Substitutions in a minibinder against a Hologalegina F-box/FBD/LRR-repeat protein

The target was the F-box/FBD/LRR-repeat protein At5g56420-like from Hologalegina, possibly a single domain of it.

Target sequence: MMMHSHVPVRIFCNAEFLRVDEFWDVDIPTFPNLIHMELSLRSNDQWKSVFDILNHCPQLQTFVIENVFWSTDTGSGIWPDTHVVVPECFSSQLRKCVFIDFTGRECEMRFVKFVMQNSTLLRTMAIFSKPDLIHEETHEMLKELASCPRSSAACELLFM

Starting binder sequence: MEFDEESQKEYRRLIIRLLDGDNSEIIKLIKKFQEAILKMSPEEAEKYYQEKYEELIKFAEKKK

The predicted pose of the binder on its target:
């Protein structure tokens, strides 16, 4: 199910599965039954919006984030300030997180670390690196991720 | 280690499906290569990235 600016967000409130291809600045309803969310990250300045939507998904079990912005990305991104609240789903339900086309840029790395550090039931952090990265870059990313503390003893880091 | 983009997307989709099913064989395979690579310098690991990719593809094709 995809959300566009022409479709009211409220008609998707009961969804168990949601794919979000565009972020809106409008009020985000609570998705009380949402189990699985897939999110397209189109700009390195959308991280506040990522947390805003996660904070509205109390039963989320699987979160997939896919980097879809093109090669002209120029910034390390804008991380939400120190007022980031850990989403409720991180401690209550989240079991799988998948990051597709991971580039290891500052905010991407902070996000993955934040999820591993705050998701007490997480079983899987699966990261698919962007295919055009050189092996030295992916090696360093794996080393940094592998050293990250995990709040879940069951958490498996799977880097591809 | 570069394969064509369409083949890479297909194998990623297959691996994601296996991970959604908590397939222990693919998890063990990924972790085997990860543990080996973490003990190496970047120069030592160069050939193992290719071996990792080939083994993952082989496993995913077997599970089609």
């Amino acid at each position: 199910m995809m959300m566009h600016s022409h479709v009211p967000v409220r008609i998707f409130c009961n969804a168990e599965f949601l794919r979000v291809d565009e972020f809106w600045d409008v009020d985000i309803p609570t998705f009380p039954n949402l189990i699985h969310m897939e999110l397209s990250l189109r700009s390195n300045d959308q991280w506040k919006s990522v947390f805003d939507i996660l904070n509205h998904c109390p039963q989320l079990q699987t979160f997939v984030i896919e980097n879809v912005f093109w090669s002209t990305d120029t910034g390390s991104g804008i991380w939400p300030d120190t007022h980031v609240v850990v989403p409720e789903c991180f401690s209550s339900q989240l079991r799988k997180c998948v990051f597709i086309d991971f580039t290891g840029r500052e905010c991407e790395m902070r996000f993955v670390k934040f999820v591993m550090q705050n998701s007490t039931l997480l079983r899987t952090m699966a990261i698919f690196s962007k295919p055009d990265l050189i092996h030295e870059e992916t090696h360093e990313m794996l080393k940094e991720l592998a050293s990250c503390p995990r709040s879940s003893a069951a958490c498996e880091l799977l880097f591809m | 280690m570069e394969f064509d983009e369409e083949s890479q997307k297909e194998y990623r989709r297959l691996i994601i499906r296996l991970l959604d099913g908590d397939n222990s064989e693919i998890i063990k395979l990924i972790k085997k290569f990860q543990e080996a690579i973490l003990k190496m310098s970047p120069e030592e690991a160069e050939k193992y990235y290719q071996e990792k990719y080939e083994e993952l593809i082989k496993f995913a094709e077997k599970k089609k």

None of these binders was made or assayed, and all structures and effects on binding are predictions.

The first mutant, M1L+Q34W+S41V+Y49H, used the starting binder as its template. Binder Q34 had lain against target L142 and hydrogen-bonded to the backbone of L157 and F159, while binder Y49 had touched target H135 and bonded to the H139 backbone. Binder S41 had only grazed the target, and M1 had no lasting contact. The mutant underperformed severely in silico and could not be placed reliably. Tryptophan may have fitted poorly where an amide had bonded to backbone, though any of the substitutions could have contributed.

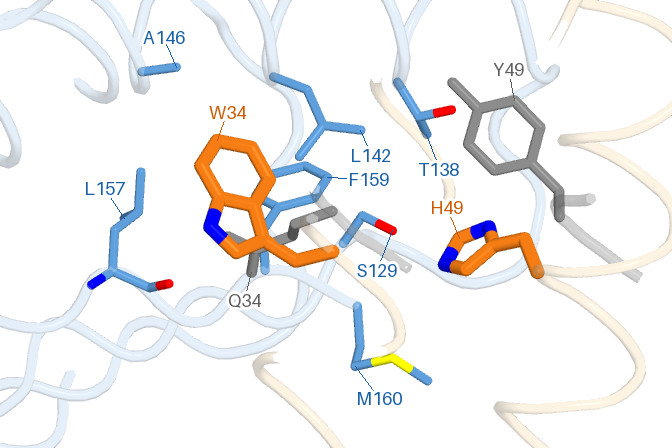
Q34W and Y49H near target T138, L142, L157 and F159, with old side chains gray, new ones orange and target residues blue. Dashes in these pictures mark polar contacts in a single prediction; the text follows the consensus of the predictions, so the two can differ.

D20N+Y49V changed binder D20, which had a backbone hydrogen bond with target K96, and binder Y49, beside target H135 and H139. The pair was predicted to destabilize the complex greatly. N20 kept its bond, whereas V49 still touched target H135 but lost the bond to H139. Binder E46 also lost its hydrogen bond to target H135, and binder E43 came close to the like-charged target E136. The shortened side chain at 49 seemed the likelier cause.

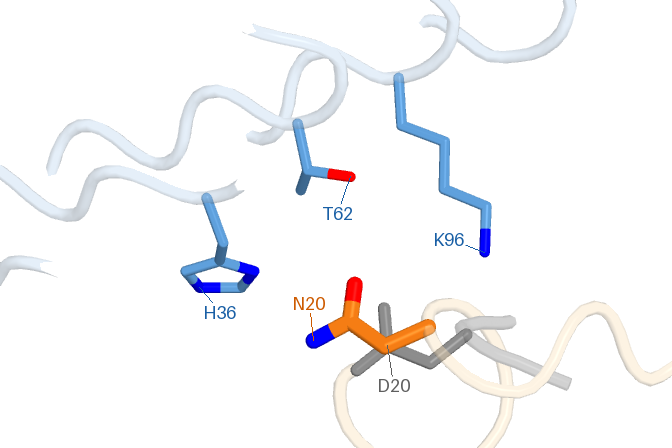
D20N with target H36, T62 and K96.

In R12K+L19Y+D22S+K31I, binder R12, D22 and K31 had formed salt bridges with target D101, K96 and E156, respectively. Binder L19 had rested on target L158 and made a backbone hydrogen bond with K96. This mutant fell far short of the template in silico. No dependable binding mode emerged, perhaps because so many charge pairs were disturbed while a bulkier residue entered at 19.

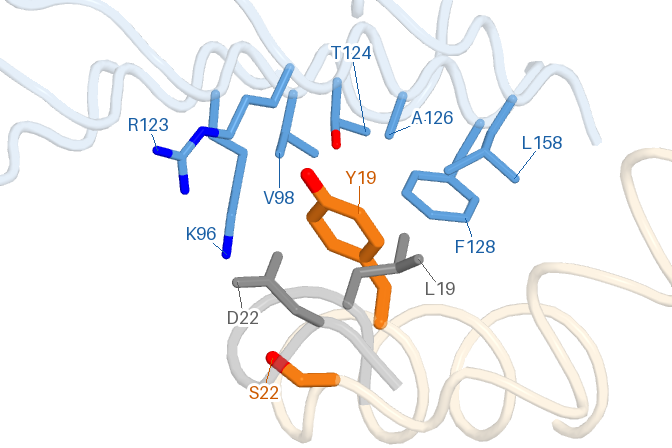
L19Y and D22S with target K96, V98, A126 and L158.

E6K+R12Q+I16L+E46Q came next. Binder R12 had paired with target D101 and, like binder I16, leaned on target F128. Binder E46 had hydrogen-bonded to target H135, and binder E6 had no consistent partner. Predicted stability was essentially unchanged, so the template stayed. Q12 and Q46 kept their packing but lost the polar links, and L16 spread across target V98, I100 and F128. New salt bridges from binder K9 to target E66 and D101 may have compensated for the missing arginine.

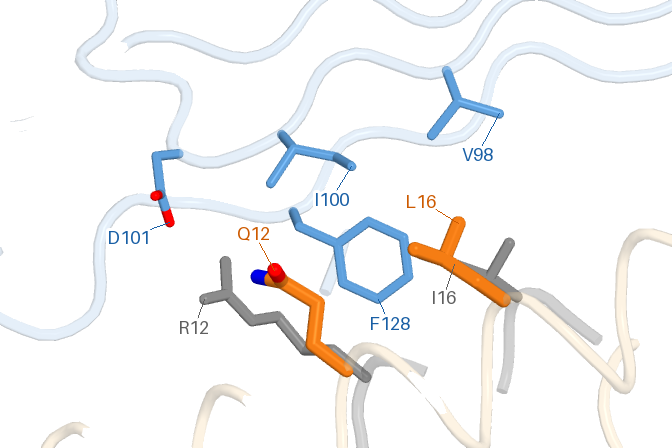
R12Q and I16L with target V98, I100, D101 and F128.

L38V+Y49S replaced binder L38, which had sat against target L142, K143 and A146, along with binder Y49, the partner of target H135 and H139. A large destabilization was predicted, and the binder had no well-defined position. Shortening both side chains plausibly removed too much of the surface covering this target helix.

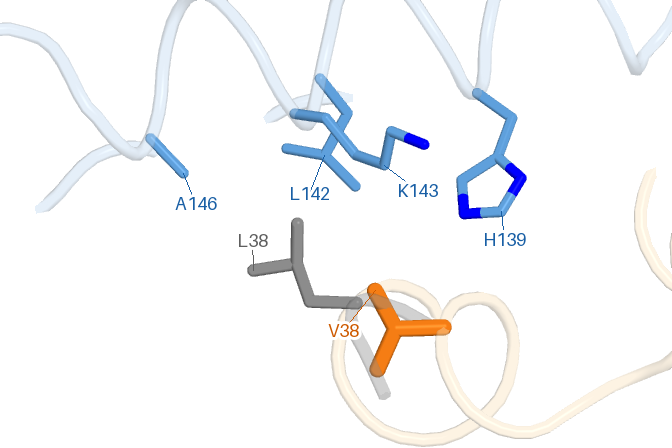
L38V with target H139, L142, K143 and A146.

In D20Y+Q34N, binder D20 had offered only its backbone bond with target K96, and binder Q34 had reached target L142 and the backbone of L157 and F159. The mutant outperformed the starting binder in silico and became the template. Y20 kept the backbone bond, laid its ring on target H36 and V64, and hydrogen-bonded to E38. The shorter N34 gave up target L157 but retained L142 and the F159 backbone bond, and now packed against F159 as well. The added coverage of the target's strands by tyrosine was a plausible reason, although neither substitution was tried alone.

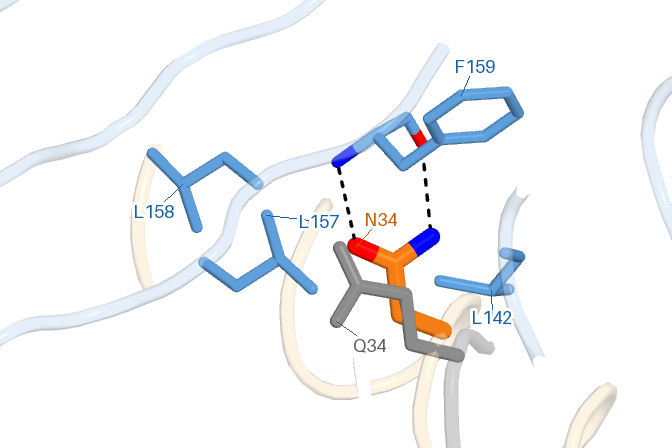
Q34N with target L142, L157, L158 and F159.

Y20W+Y49K altered the new binder Y20, on target H36, V64, E38 and K96, and binder Y49, still on target H135. It underperformed the template in silico. W20 extended to target T62 and V98 but lost the E38 bond, while K49 traded H135 for a hydrogen bond to target T138. The broader footprint at 20 apparently did not make up for losing the tyrosine's hydroxyl there, the ring at 49, or both.

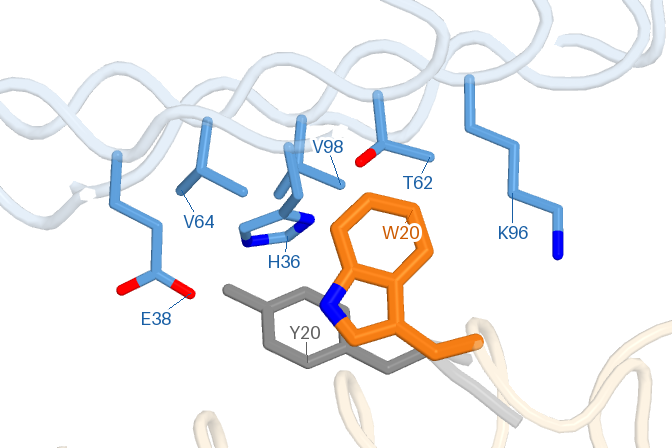
Y20W with target H36, E38, T62, V64, K96 and V98.

For I16L+K31L+M40S+A45G, binder I16 had been touching target I100 and F128, and binder K31 had lain along target E156 and L158, forming a salt bridge with the former. Binder M40 and A45 had only brushed target H139. The combination was predicted to stabilize the complex and was carried forward whole. L16 settled on target V98 and F128, and L31 kept the lysine's packing without its charge, while S40 and G45 offered little or no contact. Binder R12 gained target I100 and binder Y49 bonded to target T138, though Y20 lost its bond to target E38. Better nonpolar fit may have helped, but no single substitution could be credited.

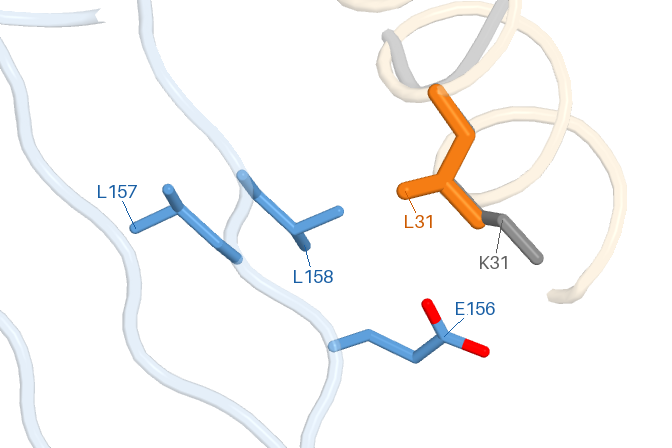
K31L with target E156, L157 and L158.

K52M+Y53H lay in the binder's third helix, where K52 had just skimmed target F159 and M160 and Y53 had no regular contact. In silico the mutant outperformed the template, which it then replaced. Both M52 and H53 packed against target M160. Binder Y49 gained target F159 and switched its hydrogen bond from target T138 to S129. Methionine probably suited the hydrophobic end of this target strand better than lysine, though histidine may have shared in the effect.

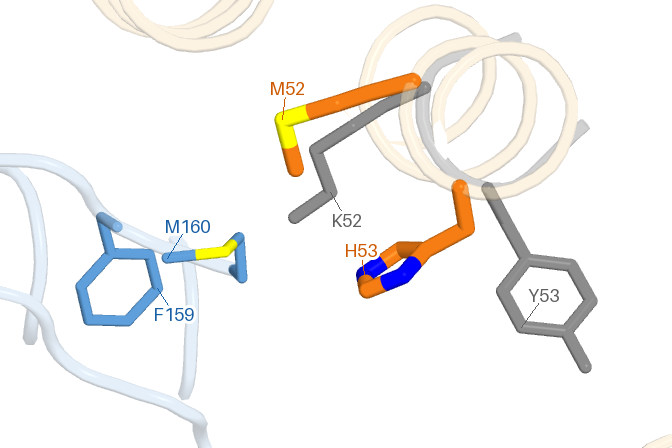
K52M and Y53H with target F159 and M160.

E46Q+H53W changed binder E46, which had packed on target H135 and shared a backbone hydrogen bond with it, and binder H53, on target M160. The two designs performed about equally in silico, and the template was kept. Q46 preserved both interactions, suggesting that the charge was dispensable. W53 added target F128, a gain perhaps offset by binder Y49 slipping off target T138 and F159.

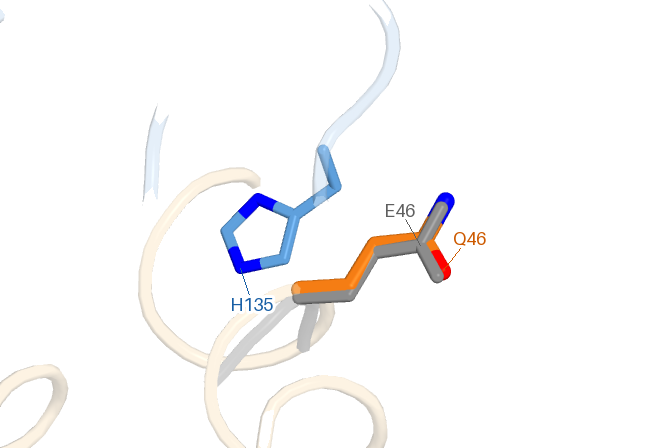
E46Q with target H135.

In D22Y+N34E, binder D22 had formed the salt bridge with target K96, and binder N34 had packed on target F159 and bonded to its backbone. The substitutions were predicted to destabilize the complex sharply, leaving no credible docked arrangement. Tyrosine could not supply the charge at 22, and glutamate, unlike an amide side chain, could not ordinarily donate a hydrogen bond to a backbone carbonyl. Either loss might have been responsible.

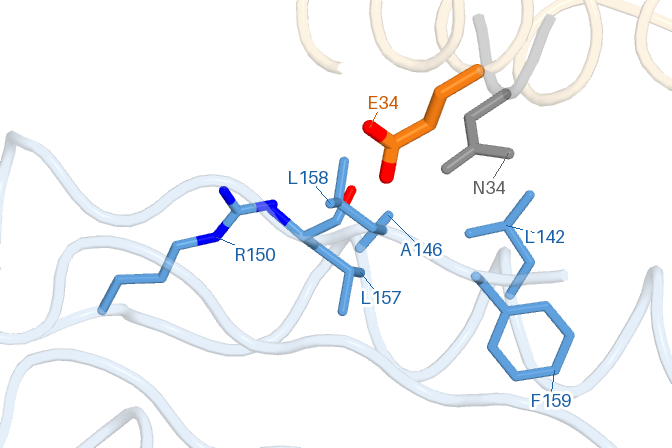
N34E with target L142, R150, L157 and F159.

Y20A+I27F involved binder Y20, on target H36 and V64, and binder I27, on target L158. The mutant underperformed by a wide margin in silico. A20 scarcely reached target K96, and F27 touched only the same leucine as before. The salt bridges from binder R12 to target E66 and from binder D22 to target K96 also disappeared. Removing the tyrosine ring probably loosened this edge of the interface, although the bulkier F27 might also have shifted the binder.

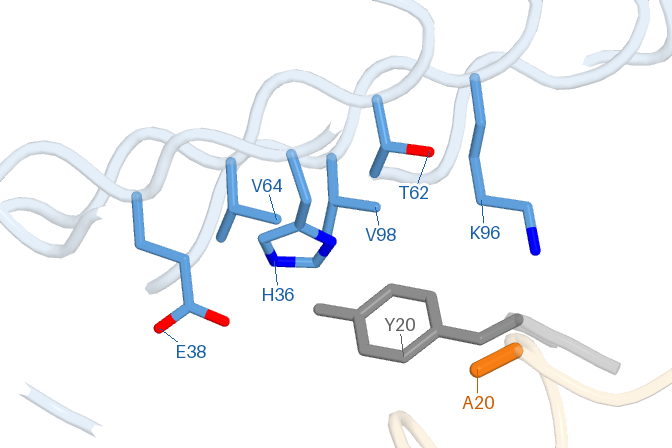
Y20A with target H36, E38, V64 and K96.

I30T+L56T replaced binder I30, which had touched target L158 and M160, and binder L56, which had touched target M160. The predicted effect was neutral, and the template remained. T30 held both contacts, probably because threonine shares isoleucine's branched shape, whereas T56 no longer engaged the target. The contact at 56 therefore seemed minor, or was balanced by gains such as binder Y11 reaching target F128.

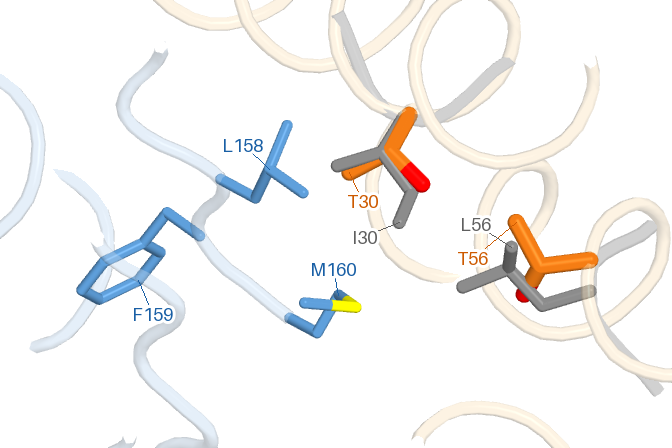
I30T and L56T with target L158, F159 and M160.

In R12W+I15W+L19Y+G45Y, binder R12, I15 and L19 had all rested on target F128, with R12 also touching target I100 and pairing with E66 and D101. Binder G45 had been at the fringe of target H135 and H139. Modelled stability dropped steeply. W12 and W15 stayed on target F128, but the salt bridges were gone. Y19 moved onto target V98, T124, A126 and L158, and Y45 covered target H135, T138 and H139, while binder Y49 lost target T138 and F159. The large rings may have displaced useful interactions, since their new contacts brought no net benefit.

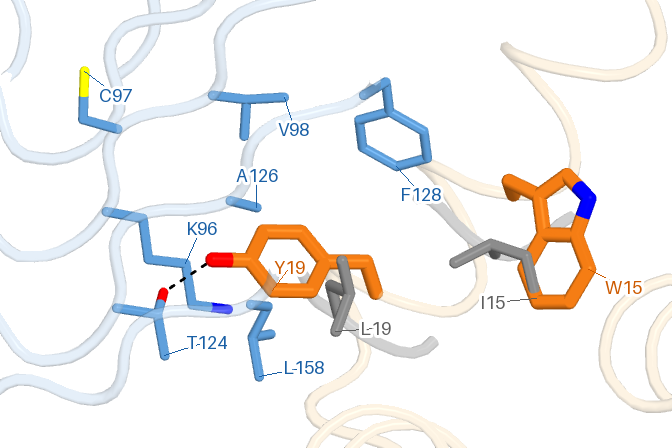
L19Y and I15W with target V98, T124, A126, F128 and L158.

L38M+Y49F changed binder L38, on target L142, K143 and A146, and binder Y49, which had bonded to target S129 and touched H135, T138, F159 and M160. It matched the template in silico without replacing it. M38 retained target L142 and A146, and F49 retained only target F159. The contacts did not explain why so much could be lost, but the tyrosine hydroxyl appeared unnecessary.

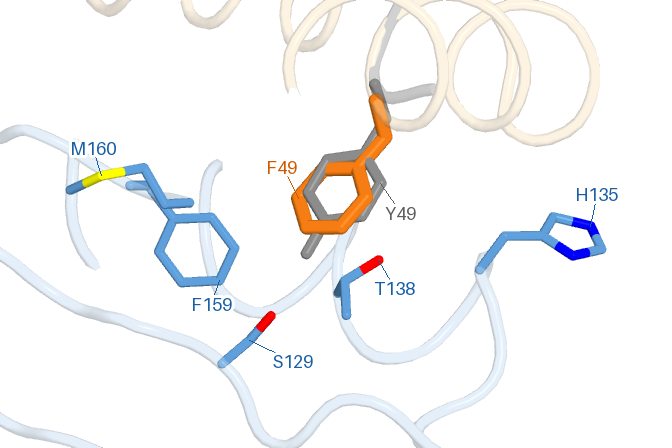
Y49F with target S129, H135, T138, F159 and M160.

L38Q+Y49W revisited binder L38, on the target helix around L142, and binder Y49, between target S129, H135 and F159. No appreciable change in stability was predicted, and the template was retained. Q38 kept target L142 and A146, and W49 spanned target H135, T138, H139, L142 and F159 without the S129 bond. Together with the earlier mutants, this suggested that reach mattered at 38 and a large hydrophobic ring at 49.

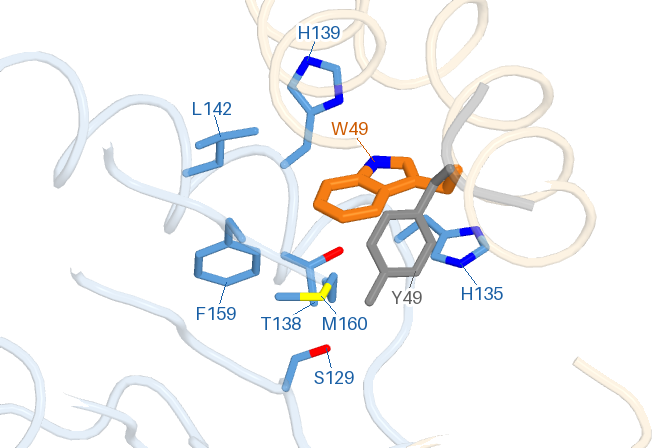
Y49W with target H135, T138, H139, L142 and F159.

The best design overall was the template established by K52M+Y53H, carrying I16L+D20Y+K31L+Q34N+M40S+A45G+K52M+Y53H relative to the start. It greatly outperformed the starting binder in silico, and its interface was modelled with confidence.

Final binder sequence: MEFDEESQKEYRRLILRLLYGDNSEIIKLILKFNEAILKSSPEEGEKYYQEMHEELIKFAEKKK

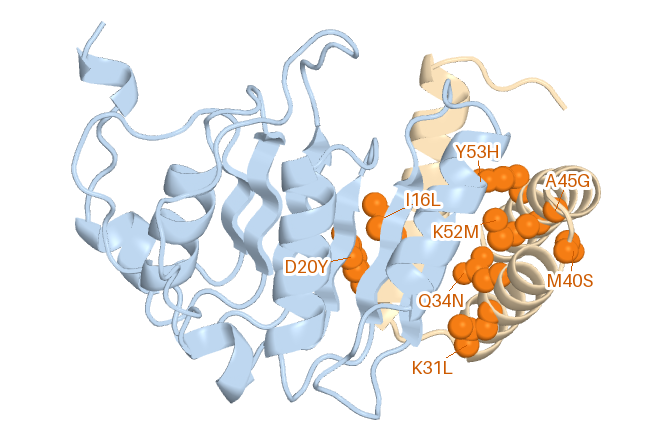
The final complex, with the target pale blue, the binder pale orange and the side chains that differ from the start as orange spheres.

Although substitutions were always tried in combination, the predictions favored a consistent pattern. On the target's strands, they favored aliphatic binder residues at 15, 16 and 19 over target V98 and F128, and tyrosine at binder 20 over target H36 and V64. Mostly nonpolar side chains at binder 27, 30, 31 and 52, with histidine or tryptophan at 53, suited target L158 and M160. Binder 34 did best with an amide bonded to the target F159 backbone. Along the target helix, binder 38 favored leucine, methionine or glutamine, and binder 49 favored tyrosine, phenylalanine or tryptophan. Aspartate at binder 22, facing target K96, appeared worth keeping, whereas the charges at binder 12, 31 and 46 seemed replaceable.

The substitutions to avoid were those seen only in mutants that underperformed in silico, chiefly histidine, valine, serine or lysine at binder 49, valine at 38, tryptophan or glutamate at 34, loss of the aspartate at 22, alanine at 20, and added aromatic bulk at 12, 15 and 19.